Engineer: An arginine stands out on an exposed strand of our target, a bacterial PD40 domain-containing protein. The binder is a 64-residue minibinder.

Target: MTNITRARVAGSLVALATFTTFAALAGCKGGCPWGKEPAAAPRPGPSLTIGAGRPVDPLPGETRLRNVRQLTFGGENAEAYWSNDGTRLILQRTLPPSIPADQIFTLDLRSGDERMVSTGKGRTTCAYFLQGDQDIVFASTHFANDAPPPAVRVVKGRYVWPIFDTYEIWRAKANGSGLTRLTDTPGYDAEATVDPVSGRLVFTSMRDGELEVYTMAPDGSDVRRVTNRVGYDGGAFFSHDGKRLVLRSGFLKDDKETEDYRTLLAQGLVMPSRMEITICNADGSGFRQVTDNGKANFAPYFHPDDRHIVFSSNMADAQGRDFDIWLIHDDGSGLEQVTHNPTFDGFPMFSPDGKFLVFASNRYGKERGGTNIFVAEWVEEP

Starting binder: RSRQVIVVGYAESFDELLEALEEALEELREEDDDDDLDNIEIEVVKNSDGDFWLFIFRDDDDDD

Computed backbone of the complex, before any changes:
Amino acid sequence: MTNITRARVAGSLVALATFTTFAALAGCKGGCPWGKEPAAAPRPGPSLTIGAGRPVDPLPGETRLRNVRQLTFGGENAEAYWSNDGTRLILQRTLPPSIPADQIFTLDLRSGDERMVSTGKGRTTCAYFLQGDQDIVFASTHFANDAPPPAVRVVKGRYVWPIFDTYEIWRAKANGSGLTRLTDTPGYDAEATVDPVSGRLVFTSMRDGELEVYTMAPDGSDVRRVTNRVGYDGGAFFSHDGKRLVLRSGFLKDDKETEDYRTLLAQGLVMPSRMEITICNADGSGFRQVTDNGKANFAPYFHPDDRHIVFSSNMADAQGRDFDIWLIHDDGSGLEQVTHNPTFDGFPMFSPDGKFLVFASNRYGKERGGTNIFVAEWVEEP
Amino acid sequence: RSRQVIVVGYAESFDELLEALEEALEELREEDDDDDLDNIEIEVVKNSDGDFWLFIFRDDDDDD
């Protein structure tokens, strides 16, 4: 592994696993119903003509993707999520020197207009539109310090990433005004997404001494715990019908791994190994694995059919360095590789109507760490 | 907590631990060209396998 200087270069980019893994999140309210009932029909969005960005050639073998467009052109861009009406993205960007640590932007898909909607201070990640698109949420360290938290250097071969205890979840108008703090418990609070049915948030918190998933009302009240297990549970999204959550969960194989996990967690650190895609009912019951490949699997999102899941994984690379987007049925069957860019693809999200996929990729980048946002038309039967 | 972890390391022997510590301190000195190293704390945690976690913190308490 690289020394501190190299790890900081690899880790200073917003798209690096440290914050990209924290960003993969999710879905809907309690109910018991992981069901075979069809998801509600995708909400018809306006007829979207994407004017933002520019067309790029598809890569060979990406048969699910058509009419690919590059939407950002510089810096490290990640975690792009659709507004509920399908007309905007909210995304995270680092672009030194002007944006020296992660901040949140919105992008209008018709006009290409971008706007910073976070504070410009601290470090900010995990942004999402609330129901109705009038407000947004994000996780931010700015209240604790105008300066971002320092990077953590790794010496001797064990990759970790920080879970800064200064992250809290904030709500604002979609233009960034009217900032209100939603969480104030000590410890890490981040990874918030929204139930499209009820408007509740699901998020990750250390408030009870473990990294677990909780839900809350959009004003921060009525916090309910969802997961209660040893290991990092996070990155949750609701299914479109609001009945289930898809997330990624850490699996600790023995007492030694559990001890190391707790030792690191006491210092605000995690190792991102052996993360699997998991599903539960919105109340946490019925928890089960979807993947079982022993690699880093993260950033799951349901297709609008609420049966298929797209996610990021390095499962095809023996060295663990090549992340691609994959599709799987919620019962673990039908595994299909979607992207084939040789280094990094991740953070997939379907548009509300299922017609588009947005994702982060370092394709067509010439410089180390150049990760940009792309959108493609999704092909249901390639 | 008023201290921030800035280095983490893992060593499978005491000799590796000493190497990790030396590497970490050298990198911190190269990055910061003054003697701010007098504001750091070092912790070593031995796990049940006999291996070592190395943590270095920057103490944000003022040393006026």

How do they meet?

Analyst: That arginine is Arg153; all residues numbered above 64 are the target's. The binder's first strand pairs with the backbone of Arg153 and Val155, while Trp53 and Phe55 on its third strand cover a helix bearing Thr263, Leu264 and Gln267. Every structure and binding change here is a computed prediction, not a laboratory measurement.

Engineer: The best design so far is our template. What happens with isoleucine in place of Val7, phenylalanine in place of Tyr10, lysine in place of Glu19 and asparagine in place of Phe55?

Analyst: Predicted binding is far weaker. No reliable pose emerges, so only the old contacts offer clues. Phenylalanine lacks the hydroxyl that first-strand Tyr10 offers Lys256, lysine reverses the helix charge that pairs with Lys156, and asparagine removes Phe55's nonpolar ring. Any of these could contribute.

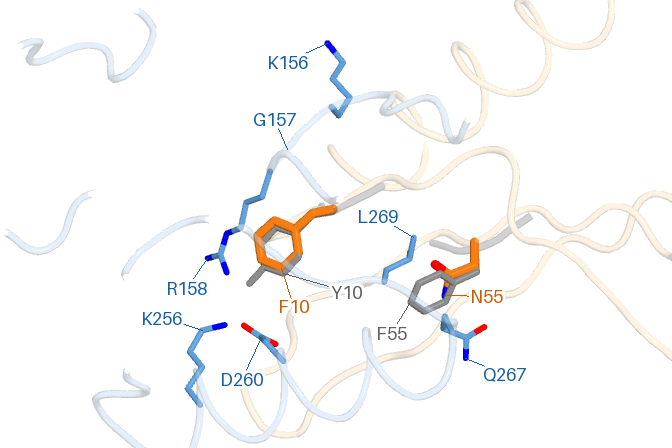
Phenylalanine in place of Tyr10 and asparagine in place of Phe55, old side chains gray and new orange, with target Arg158, Lys256, Gln267 and Leu269 in blue. These views use one predicted model apiece and draw its polar contacts as dashes; some don't hold up in repeat predictions, and the text doesn't count them.

Engineer: What about asparagine in place of Tyr10, alanine in place of Glu23, tyrosine in place of Phe55 and tryptophan in place of Phe57?

Analyst: That ranks far lower. The binder shifts, and Asn10 hydrogen-bonds to Lys156 and Arg158 but loses Lys256. Tyr55 gives up Thr263 and Leu264, while Ala23 and Trp57 make no lasting contact. The new polar bonds apparently cannot repay the lost packing.

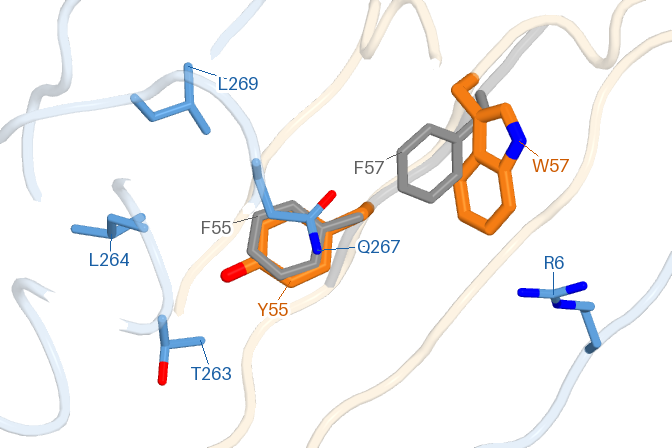
Tyrosine in place of Phe55 and tryptophan in place of Phe57, with target Thr263, Leu264, Gln267 and Leu269, the old binder overlaid on the new pose.

Engineer: And glutamate in place of Gln4, with aspartate in place of Glu23?

Analyst: Predicted binding is essentially unchanged, so the template stays. On the first strand, Glu4 rests against Pro150 as glutamine does. On the helix, the shorter Asp23 no longer reaches Val155, suggesting that contact is dispensable.

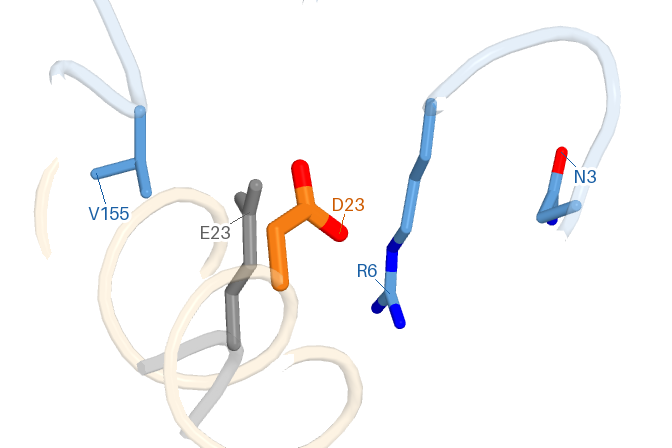
Aspartate in place of Glu23, with target Asn3, Arg6 and Val155.

Engineer: How about histidine in place of Arg3 on the first strand and glutamate in place of Leu28 on the helix?

Analyst: The pair is expected to hurt. His3 loses a glancing contact with Gln267. Glu28 forms a salt bridge with Arg153, which leucine only brushes, but the pose moves, breaking Glu31's bridge to that arginine and Tyr10's bond to Lys256. The new bridge looks more like a trade than a gain.

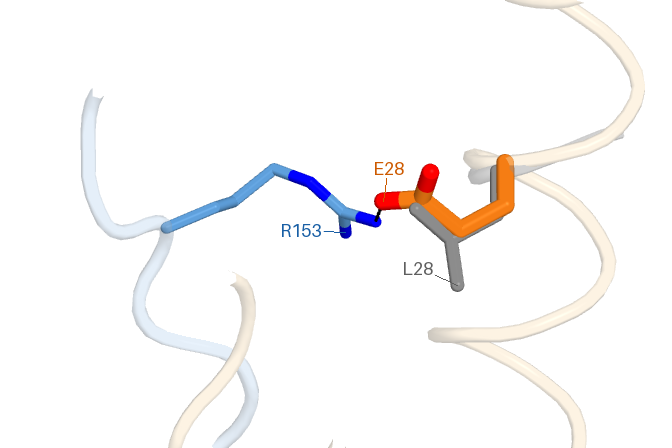
Glutamate in place of Leu28, with target Arg153.

Engineer: What comes of threonine in place of Gln4 and isoleucine in place of Ser48?

Analyst: They are predicted to improve binding, and this becomes the template. Thr4 still meets Pro150. In a loop, Ile48 gives up serine's side-chain hydrogen bond to Glu259, keeps the backbone one, and lies against Asp255 and Glu259. Even charged residues have carbon surfaces to cover, which may outweigh Phe55 slipping off Leu269, though neither substitution is tested alone.

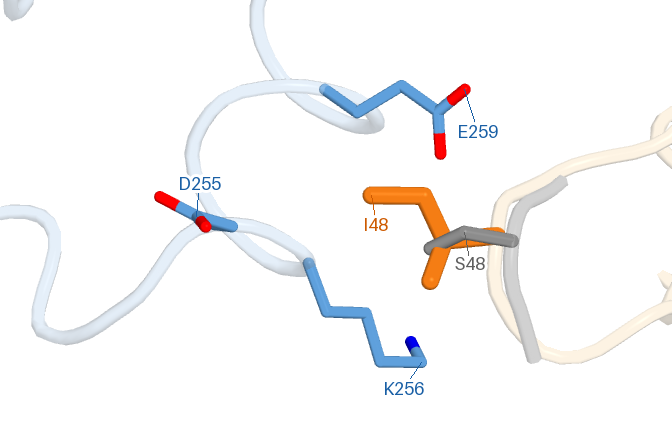
Isoleucine in place of Ser48, with target Asp255, Lys256 and Glu259.

Engineer: What about leucine in place of Ile6, isoleucine in place of Glu27, glutamine in place of Asn47 and threonine in place of Phe57?

Analyst: This trial ranks higher, and all four enter the template. Leu6 leaves Pro150 but stays paired with Arg153's backbone. On the helix, Ile27 leans on Arg153 without glutamate's salt bridge. On the second strand, the longer Gln47 swaps a hydrogen bond to Asp260 for one to Thr263 and touches Glu259. Third-strand Thr57 only grazes Gln267, which now bonds to Glu43. Asp49 bridges to Lys256, and Phe55 regains Leu269. The fit along the target helix may be better, but no single substitution can take the credit.

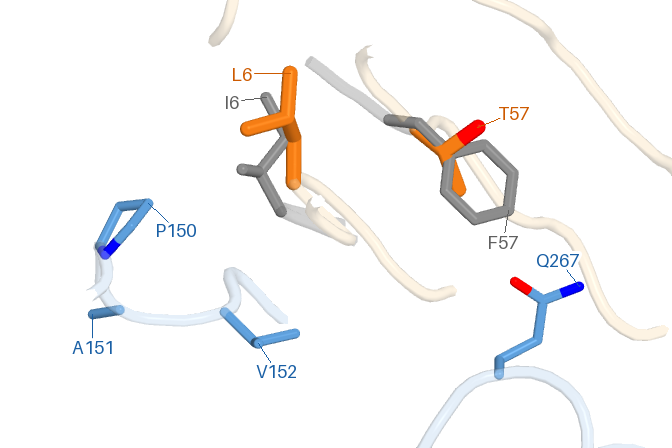
Leucine in place of Ile6 and threonine in place of Phe57, with target Pro150, Val152 and Gln267.

Engineer: And glutamine in place of Leu6, with asparagine in place of Gln47?

Analyst: Predicted binding is weaker. Gln6 preserves the strand pairing, Asn47 returns to Asp260 and abandons Glu259 and Thr263, and Asp49 loses its salt bridge. Either the shorter reach at 47 or the added polarity at 6 could be responsible.

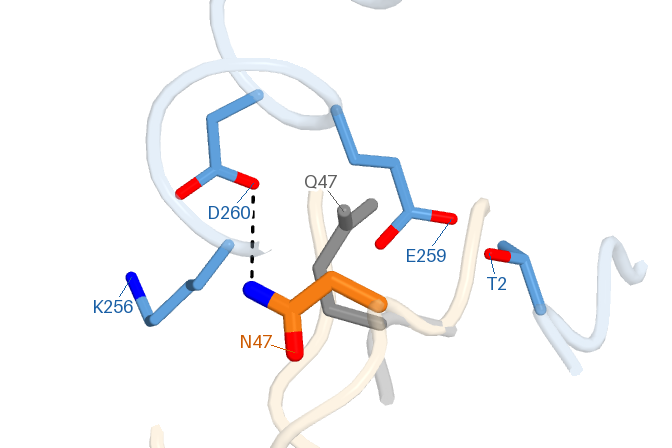
Asparagine in place of Gln47, with target Lys256, Glu259 and Asp260, the old binder overlaid on the new pose.

Engineer: How do tryptophan in place of Arg3 and arginine in place of Glu19 fare?

Analyst: They rank about level with the template and are not kept. Trp3 turns a faint contact with Gln267 into a hydrogen bond, and Arg1 gains a backbone bond to Asp165, while Arg19 loses the bridge to Lys156. These may cancel, or each may matter little.

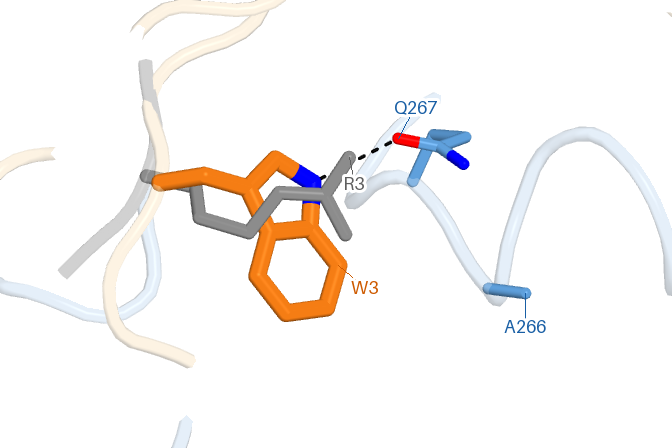
Tryptophan in place of Arg3, with target Ala266 and Gln267, the old binder overlaid on the new pose.

Engineer: What of leucine in place of Val5, glutamate in place of Ile27, asparagine in place of Gln47 and glutamate in place of Ile48?

Analyst: Together they are predicted to impair binding. First-strand Leu5 moves from Gln267 to Val152 and Leu269, and Glu27 restores a bridge to Arg153. However, Asn47 again forfeits Thr263, and Glu48 replaces nonpolar packing with a negative charge beside Glu259. Repulsion is a plausible cause, although Tyr10 also loses Lys256 and Trp53 loses Met271.

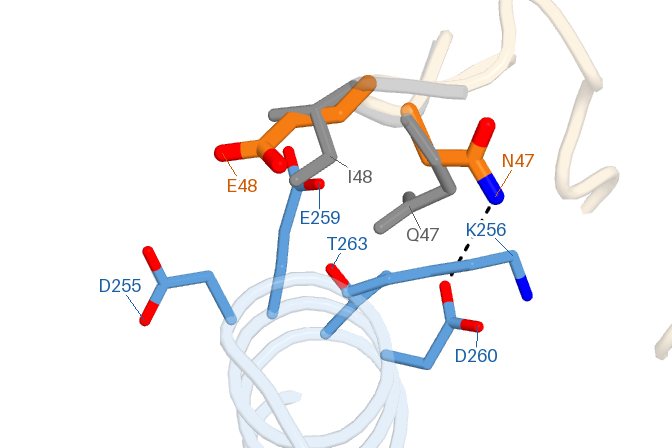
Asparagine in place of Gln47 and glutamate in place of Ile48, with target Asp255, Glu259, Asp260 and Thr263.

Engineer: And glutamate in place of Asp49, with leucine in place of Phe55?

Analyst: That ranks lower. In the loop, Glu49 still touches Lys256, but the salt bridge passes to Asp51, which also sits near the like-charged Asp260. Leu55 keeps only Gln267, losing Thr263, Leu264 and Leu269. That patch seems to need the ring's breadth as well as its nonpolar character, though the loop change may share the blame.

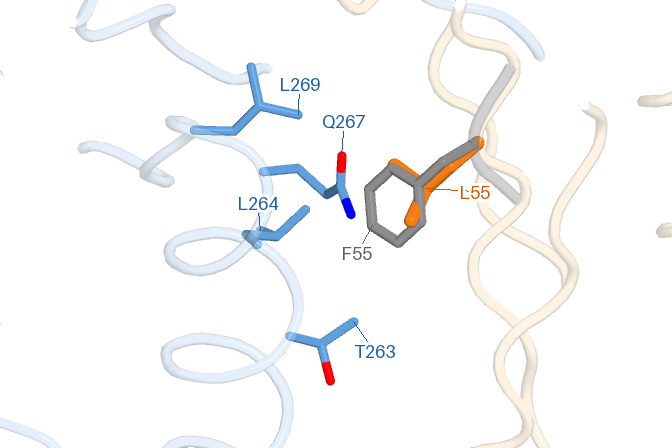
Leucine in place of Phe55, with target Thr263, Leu264, Gln267 and Leu269.

Engineer: On the first strand, what about valine in place of Leu6 and isoleucine in place of Val8?

Analyst: These substitutions are expected to hurt. Backbone pairing survives and Val6 picks up Pro150, but the binder shifts, with Ile8 gaining Val152 and Val160 while losing Leu269. Perhaps the extra carbon at 8 changes how the strand seats; the contacts alone do not explain the drop.

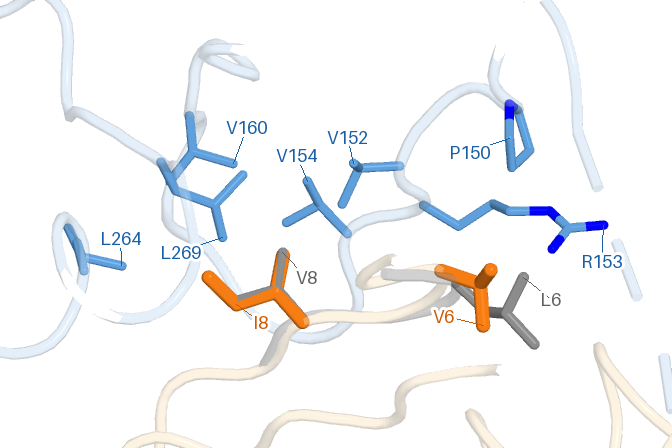
Valine in place of Leu6 and isoleucine in place of Val8, with target Pro150, Val152, Val154, Val160 and Leu269, the old binder overlaid on the new pose.

Engineer: What happens with alanine in place of Val8, serine in place of Tyr10, valine in place of Glu16 and glutamate in place of Asp49?

Analyst: Predicted binding is much weaker. Ala8 keeps its backbone bonds but loses Val154 and Leu269. Ser10 bonds to the target backbone instead of laying a ring against Arg158, and helix position 16 skims Lys156 either way. In the altered pose, Glu49 leaves Lys256 to bridge Arg158 and Arg274, while Glu12 and Glu19 lose their bridges. Again, polar gains seem a poor exchange for packing.

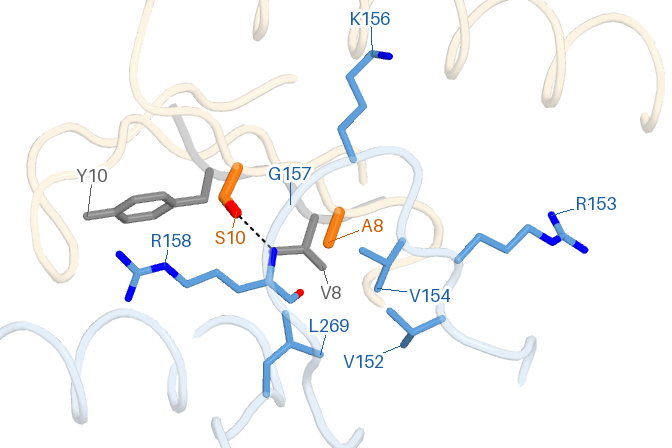
Alanine in place of Val8 and serine in place of Tyr10, with target Val154, Lys156, Arg158 and Leu269.

Engineer: And glutamate in place of Val5, aspartate in place of Tyr10, alanine in place of Glu23 and aspartate in place of Glu31?

Analyst: This ranks far lower, with no dependable pose to inspect. In the template, those positions meet Gln267, Arg158, Val155 and Arg153, respectively. Removing the tyrosine ring and putting two acids on the pairing strand might disrupt the interface, but the effects cannot be separated.

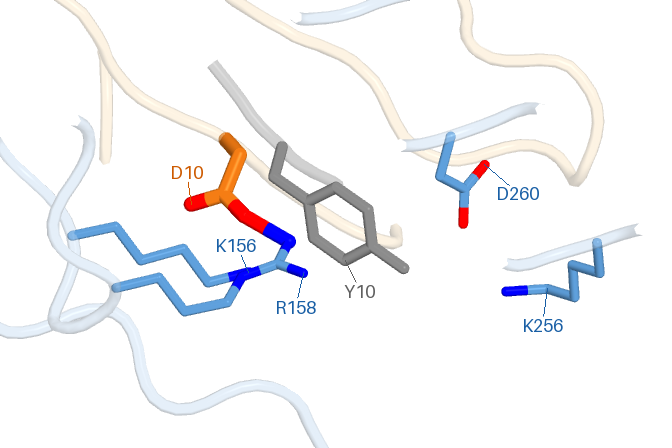
Aspartate in place of Tyr10, with target Lys156, Arg158, Lys256 and Asp260.

Engineer: Which design ranks highest overall?

Analyst: The template from the sixth trial: RSRTVLVVGYAESFDELLEALEEALEILREEDDDDDLDNIEIEVVKQIDGDFWLFITRDDDDDD

It differs from the start at Thr4, Leu6, Ile27, Gln47, Ile48 and Thr57, and has stronger predicted binding and a confidently modelled interface.

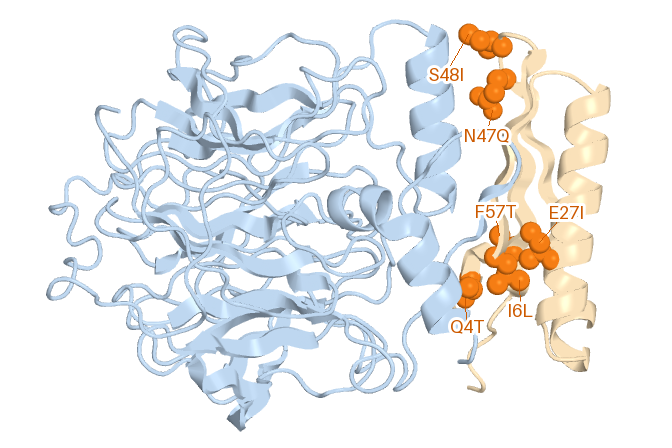
The final complex, target pale blue and binder pale orange, with side chains that differ from the start as orange spheres.

Engineer: So what does this target want from a binder?

Analyst: The predictions favor a strand paired with Arg153 and Val155, carrying valine at 8 against Val154 and Leu269 and tyrosine at 10 between Arg158 and Lys256. Along the target helix, they favor glutamine's reach at 47, nonpolar isoleucine at 48, aspartate at 49 and phenylalanine at 55. Trp53 makes broad contact there but is never varied.

They disfavor an acid at 48, resizing Val8, and trading packing for salt bridges. Every trial replacing Phe55 ranks lower, and every one replacing Tyr10 far lower. Because the substitutions always come in groups, each preference remains an inference.